Q: How can a nanobody grip a mostly helical surface crowded with glutamates and aspartates, with only small nonpolar patches between them? That is the problem posed by this site on SufE, an iron-sulfur metabolism protein from Actinomycetota.

Target: MSDMPPKLAEIVDEFAAAPRDVVLEMLLEFSDEMPPLPAELRGHEGMEQVPECQTQFFLSAEVRPDDTVQTWFDCPPEAPTTRAFAGILAEGLAGATTSEILAVPDDLYSRMGLATAISPLRIRGGTAILARLKRQIRDQQ

Starting nanobody: DVQLQASGGGSVQAGGSLRLSCVASQNISDKWLLGWYRQVPGSQRERVALIYRSVIHYAGSVEGRFTISRDNAKNSIYLQMNNLKPEDSAVYYCRAARRGVYWGQGTQVTVSS

A: Burying those acids costs them their water, so a binder has to offer something in return. All structures and binding effects here come from computation, not from experiment. Numbering is sequential along each chain, and mutations are always in the binder.

Q: What does Tyr52Glu do in CDR2?

A: The starting design has no reliable pose, so Tyr52 has no assignable partners. Predicted affinity is lower, and the pose stays uncertain. The acidic site may repel another acid.

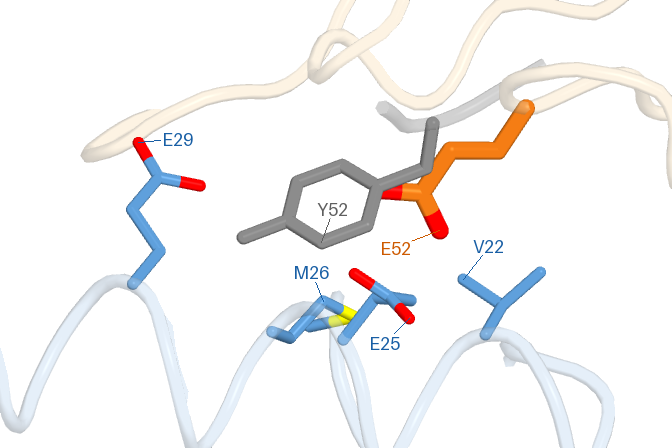
Tyr52Glu with target Val22, Glu25, Met26 and Glu29, showing the old side chain gray, the new orange and target residues blue. In every panel, a dashed line is a polar contact in that particular model; the text goes by what most predictions agree on, which may be fewer bonds.

Q: And His57Tyr, also in CDR2?

A: The histidine's partners are likewise unknown. The mutation is predicted to be tolerated, without gain, and the binder's placement remains unresolved.

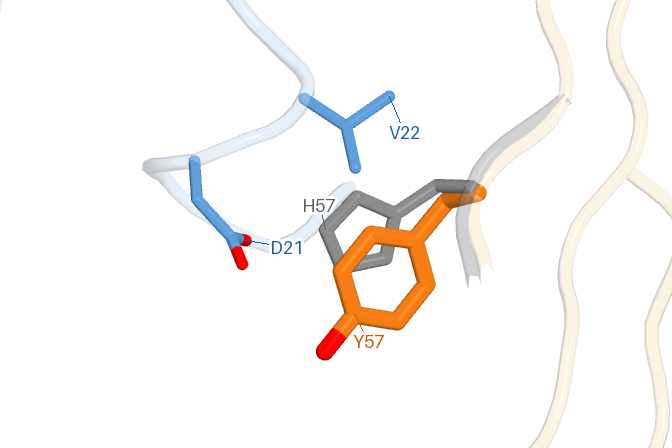
His57Tyr superimposed, with target Asp21 and Val22.

Q: What about Arg95Trp in CDR3?

A: Arg95 cannot be placed against the target either. Predicted affinity is far higher, making this candidate the current lead. A defined pose appears, with Trp95 against target Ala17. The broad ring probably covers a nonpolar patch that suits arginine poorly.

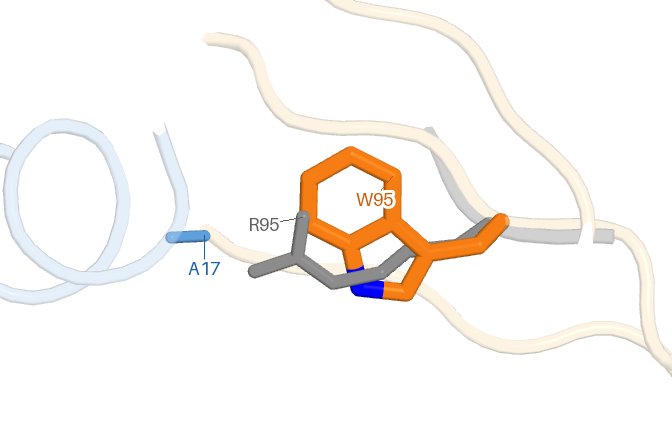
Arg95Trp superimposed, with target Ala17.

Q: How does Arg53Lys fare in CDR2?

A: Arg53 forms a salt bridge with target Glu25. Predicted affinity is essentially unchanged, so arginine stays. Lysine only grazes target Glu29, suggesting that the bridge is dispensable.

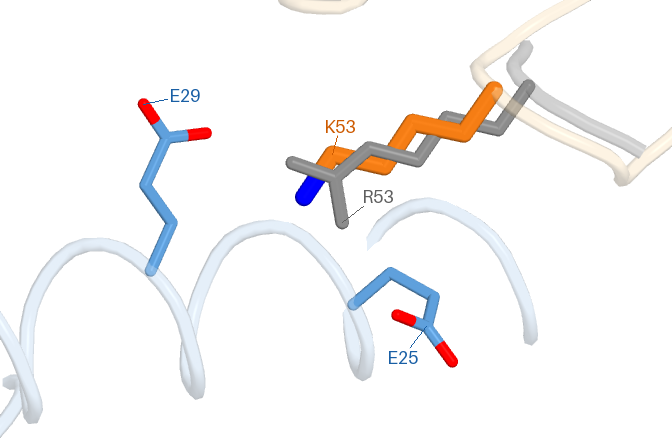
Arg53Lys with target Glu25 and Glu29.

Q: And neighbouring Ser54Asp?

A: Ser54 has no lasting contact with the target. The change is predicted to be neutral and is not kept. Aspartate finds no partner either, which probably explains it.

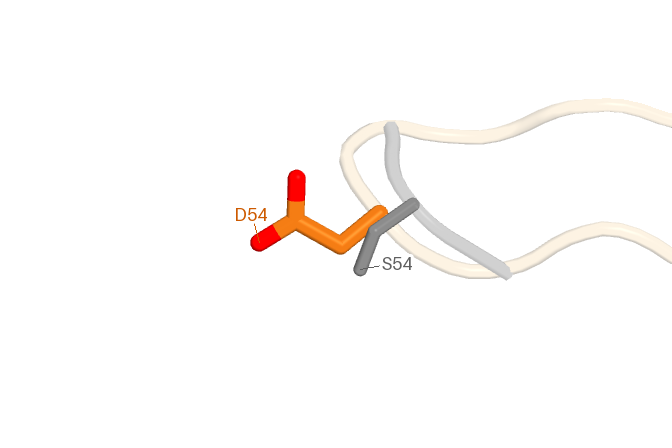
Ser54Asp, with no target residue close enough to show.

Q: What happens with Arg98Glu + Arg99Ser in CDR3?

A: Arg98 pairs with target Glu29. Arg99 lies against target Ile11 and Phe30 and bridges to Glu14, Glu29 and Glu91. The pair is predicted to be damaging. The binder shifts, putting Glu98 against target Glu10, while Ser99 only brushes target Asp13. Repulsion and lost salt bridges may both contribute.

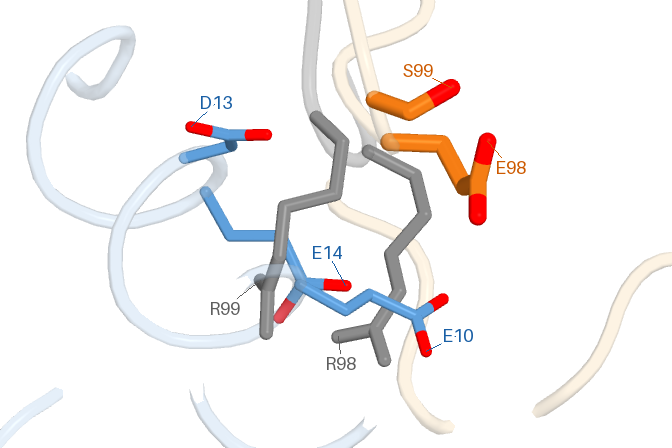
Arg98Glu + Arg99Ser superimposed, with target Glu10, Asp13 and Glu14.

Q: What about Val55Gly + Trp95Arg?

A: Val55, in CDR2, skims target Asp21 and Val22, and Trp95 covers target Ala17. Predicted affinity is much lower, and the pose becomes uncertain again. Losing tryptophan is the likely cause, given its earlier effect alone, though glycine may contribute.

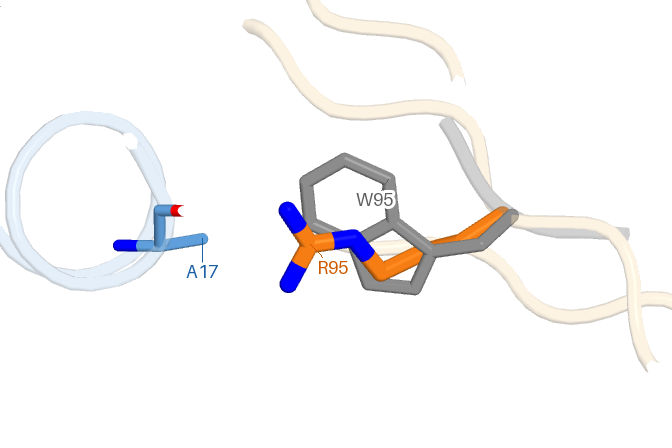
Trp95Arg superimposed, with target Ala17.

Q: And Asp30Glu in CDR1?

A: Asp30 makes no persistent target contact. Modelled affinity holds level, so the current lead stands. The longer acid also lacks a partner, and binder His57 loses its packing against target Asp21 at no apparent cost.

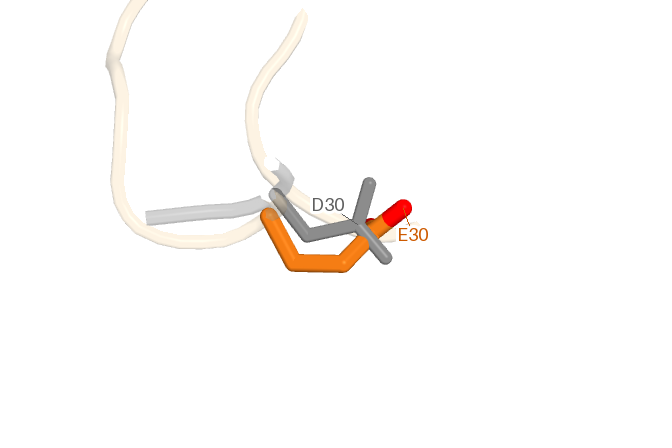
Asp30Glu, with no target residue in range.

Q: How does Leu50Val + Gly100Tyr compare?

A: Leu50, in CDR2, rests on target Pro19, and Gly100, in CDR3, shares a backbone-to-backbone hydrogen bond with target Glu10. This candidate is predicted to be severely damaging. Valine still reaches the proline, but tyrosine leans on the glutamate without that bond, and several contacts elsewhere rearrange. Bulk at 100 may displace the loop, although neither mutation is isolated.

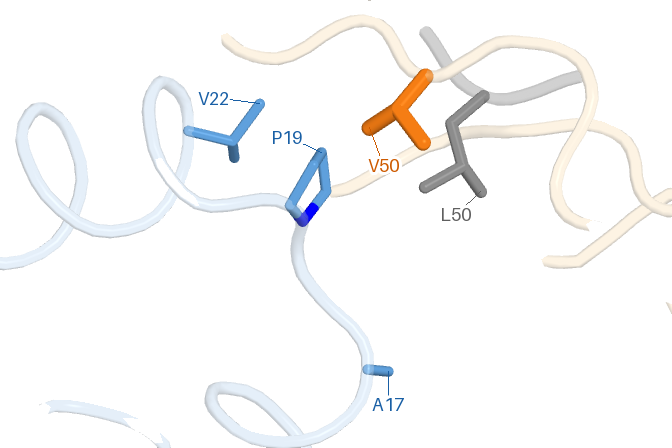
Leu50Val with target Ala17, Pro19 and Val22.

Q: What does His57Asp + Arg98His do?

A: His57 touches target Pro19 and hydrogen-bonds to target Asp21, while Arg98 pairs with target Glu29. The combination is predicted to be tolerated, but is not carried forward. Asp57 and His98 only graze target Pro19 and Glu14, respectively. A new bridge from binder Arg53 to target Glu29 may compensate.

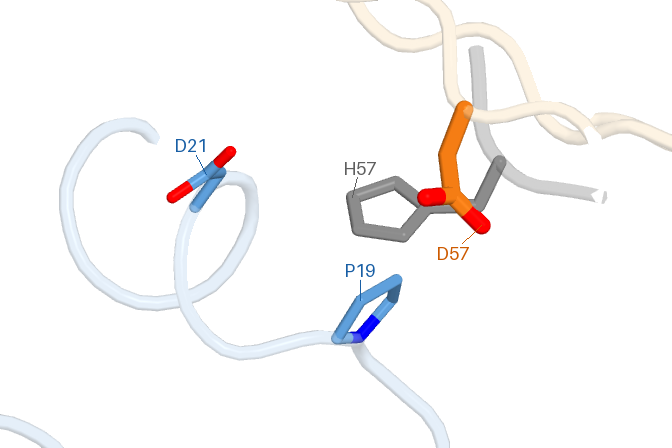
His57Asp with target Pro19 and Asp21.

Q: And Arg99Ile + Gly100Pro?

A: Arg99 holds its cluster of target glutamates, and Gly100 bonds to the backbone of target Glu10. Predicted affinity is about the same, leaving the current lead in place. The pose differs, with Ile99 on target Asp13 and Pro100 lacking a steady partner. That arrangement may offset the losses.

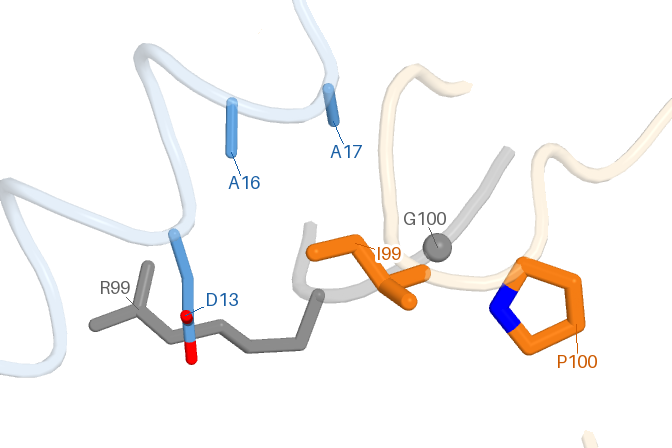
Arg99Ile + Gly100Pro superimposed, with target Asp13, Ala16 and Ala17.

Q: What about Val101Lys in CDR3?

A: Val101 sits against target Asp13. The mutation is predicted to be advantageous and joins the current lead. Lysine forms a salt bridge with that aspartate. This may help here, but so may new packing by binder Arg47 and Arg53.

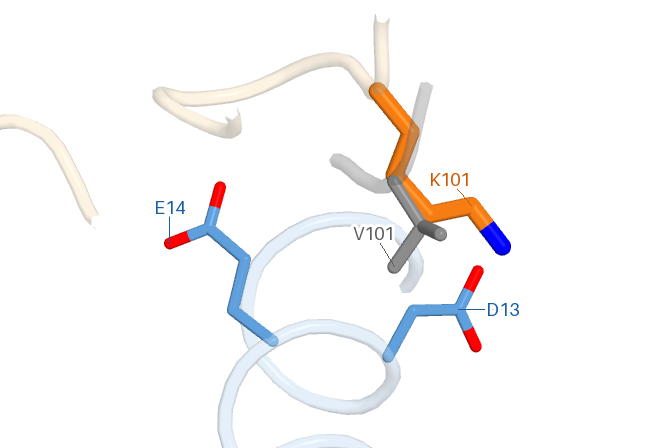
Val101Lys with target Asp13 and Glu14.

Q: How does Arg53Asn + Val55Ala fare?

A: Arg53 bridges to target Glu25 and touches Glu29, while Val55 now lies across target Asp21, Val22 and Glu25. Predicted affinity hardly moves, and neither mutation is kept. Alanine retains part of the packing, and binder Asn53 and Ser54 hydrogen-bond to target Glu25, plausibly replacing the bridge.

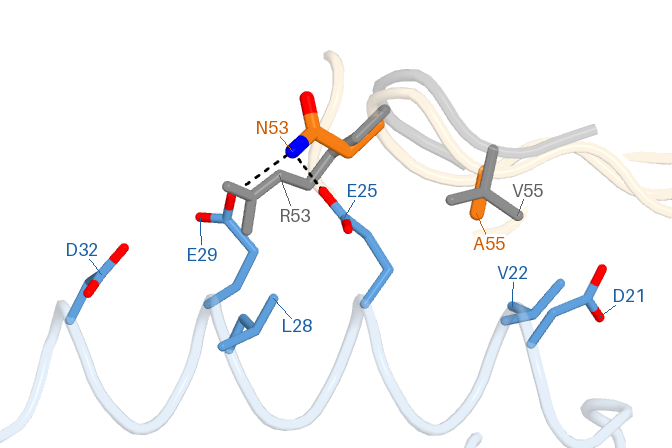
Arg53Asn + Val55Ala with target Asp21, Val22, Glu25 and Glu29.

Q: And Val55Ile alone?

A: Valine contacts target Asp21, Val22 and Glu25. With isoleucine, predicted affinity is lower. Its partners are identical, so they do not explain the decline, though binder Arg47 and Arg53 lose some packing.

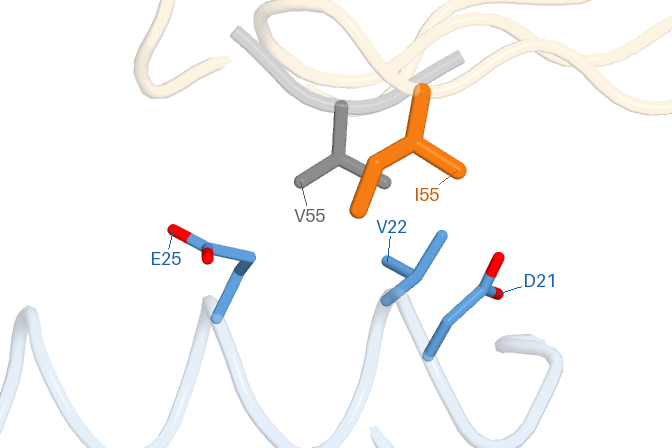
Val55Ile with target Asp21, Val22 and Glu25.

Q: What happens with Tyr52Lys + Ser54Asn?

A: Tyr52 covers target Val22, Glu25 and Met26 and hydrogen-bonds to Glu29; Ser54 skims target Glu25. The pair is predicted to be damaging. Lysine bridges to target Glu29 but leaves Val22, and asparagine has no stable partner. Added charge may be a poor substitute for the ring's packing.

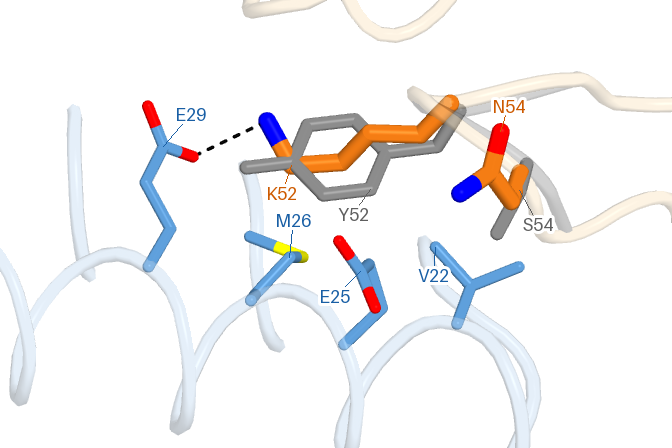
Tyr52Lys + Ser54Asn with target Val22, Glu25, Met26 and Glu29.

Q: What about Arg53Lys + Arg98Tyr?

A: These arginines pair with target Glu25 and Glu29, respectively. Predicted affinity is higher, and both mutations enter the current lead. Lys53 takes over the bridge to target Glu29, Tyr98 brushes target Glu14, and binder Arg99 regains target Phe30. Lysine alone is neutral in an earlier background, so the gain may need tyrosine or the combination.

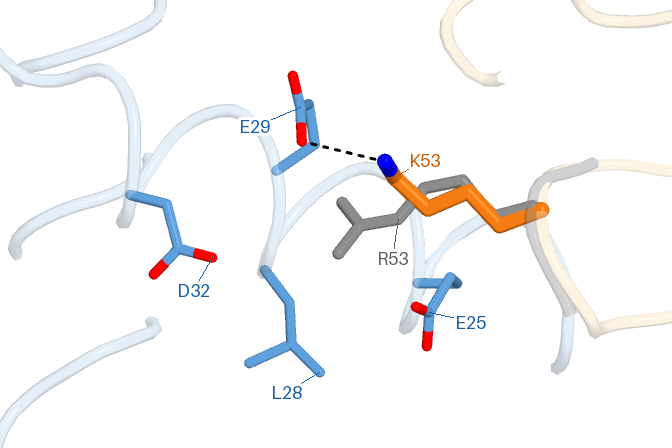
Arg53Lys with target Glu25, Leu28, Glu29 and Asp32.

Q: And Val55Ile + Lys101Val?

A: Val55 still lies across target Asp21, Val22 and Glu25, while Lys101 now scarcely reaches target Asp13. Together they are predicted to be advantageous, and this becomes the current lead. Ile55 keeps the same partners and Val101 settles against target Asp13. Binder Leu33 regains target Ala18 and Val22, and Gly100 recovers its backbone bond. Earlier single changes favor the opposite residue at both positions, so context probably matters.

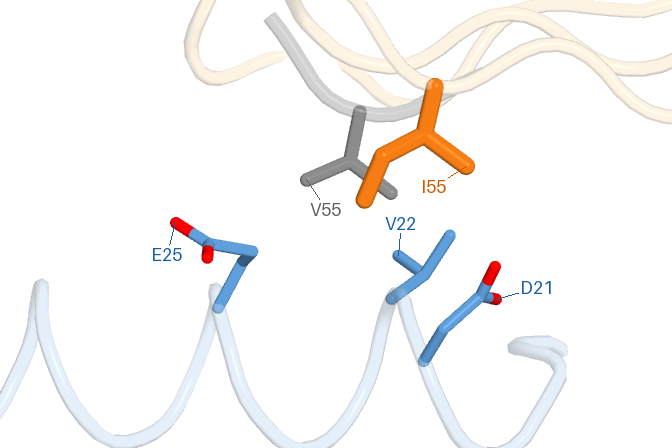
Val55Ile beside target Asp21, Val22 and Glu25.

Q: What does Gly100Arg do?

A: Gly100 bonds to the backbone of target Glu10. Predicted affinity is far lower. Arginine touches that glutamate without the bond, and binder Arg99 loses its bridge to target Glu14. In this pose, the loop probably has little room for a large side chain.

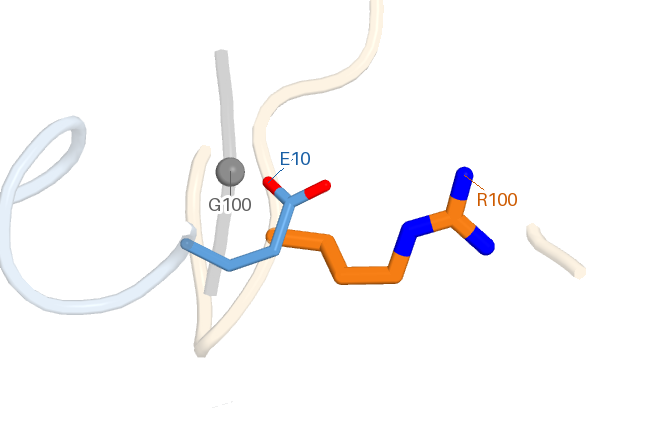
Gly100Arg with target Glu10.

Q: Which candidate is best overall?

A: The one carrying Arg53Lys + Val55Ile + Arg95Trp + Arg98Tyr, which has a confidently modelled interface and far higher predicted affinity than the start.

Its sequence: DVQLQASGGGSVQAGGSLRLSCVASQNISDKWLLGWYRQVPGSQRERVALIYKSIIHYAGSVEGRFTISRDNAKNSIYLQMNNLKPEDSAVYYCWAAYRGVYWGQGTQVTVSS

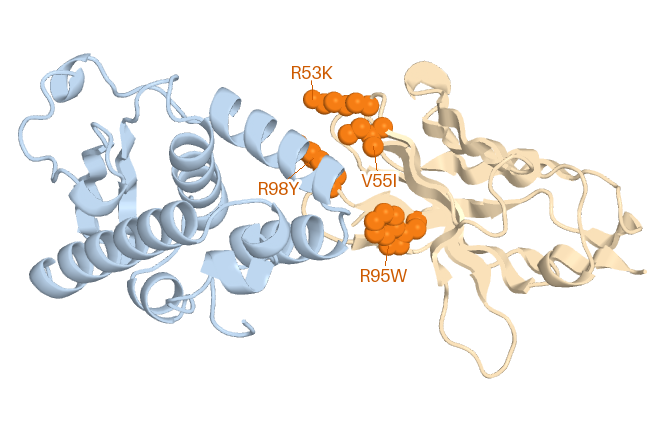
The final complex, with the target pale blue, the binder pale orange and side chains that differ from the start as orange spheres.

Q: What does this target want from a binder?

A: The predictions favor nonpolar packing, with positive charges placed where they can pair with acids. The clearest preference is Trp95 over target Ala17. Binder Leu33, Leu50, Tyr52 and Ile55 supply aliphatic and aromatic cover for target Ala18, Pro19, Val22 and Met26. Binder Lys31 and Lys53 pair with target Glu33 and Glu29, and Arg99 with target Glu14 and Glu91. Glycine suits binder position 100, where proline is tolerated only alongside Ile99 in another pose.

Binder positions 53, 57 and 98 are more permissive, while the choices at 55 and 101 depend on the other mutations present. The predictions argue against bulk at 100, replacing the ring at 52 with a charge, setting acids against acids, and assuming that any added positive charge helps.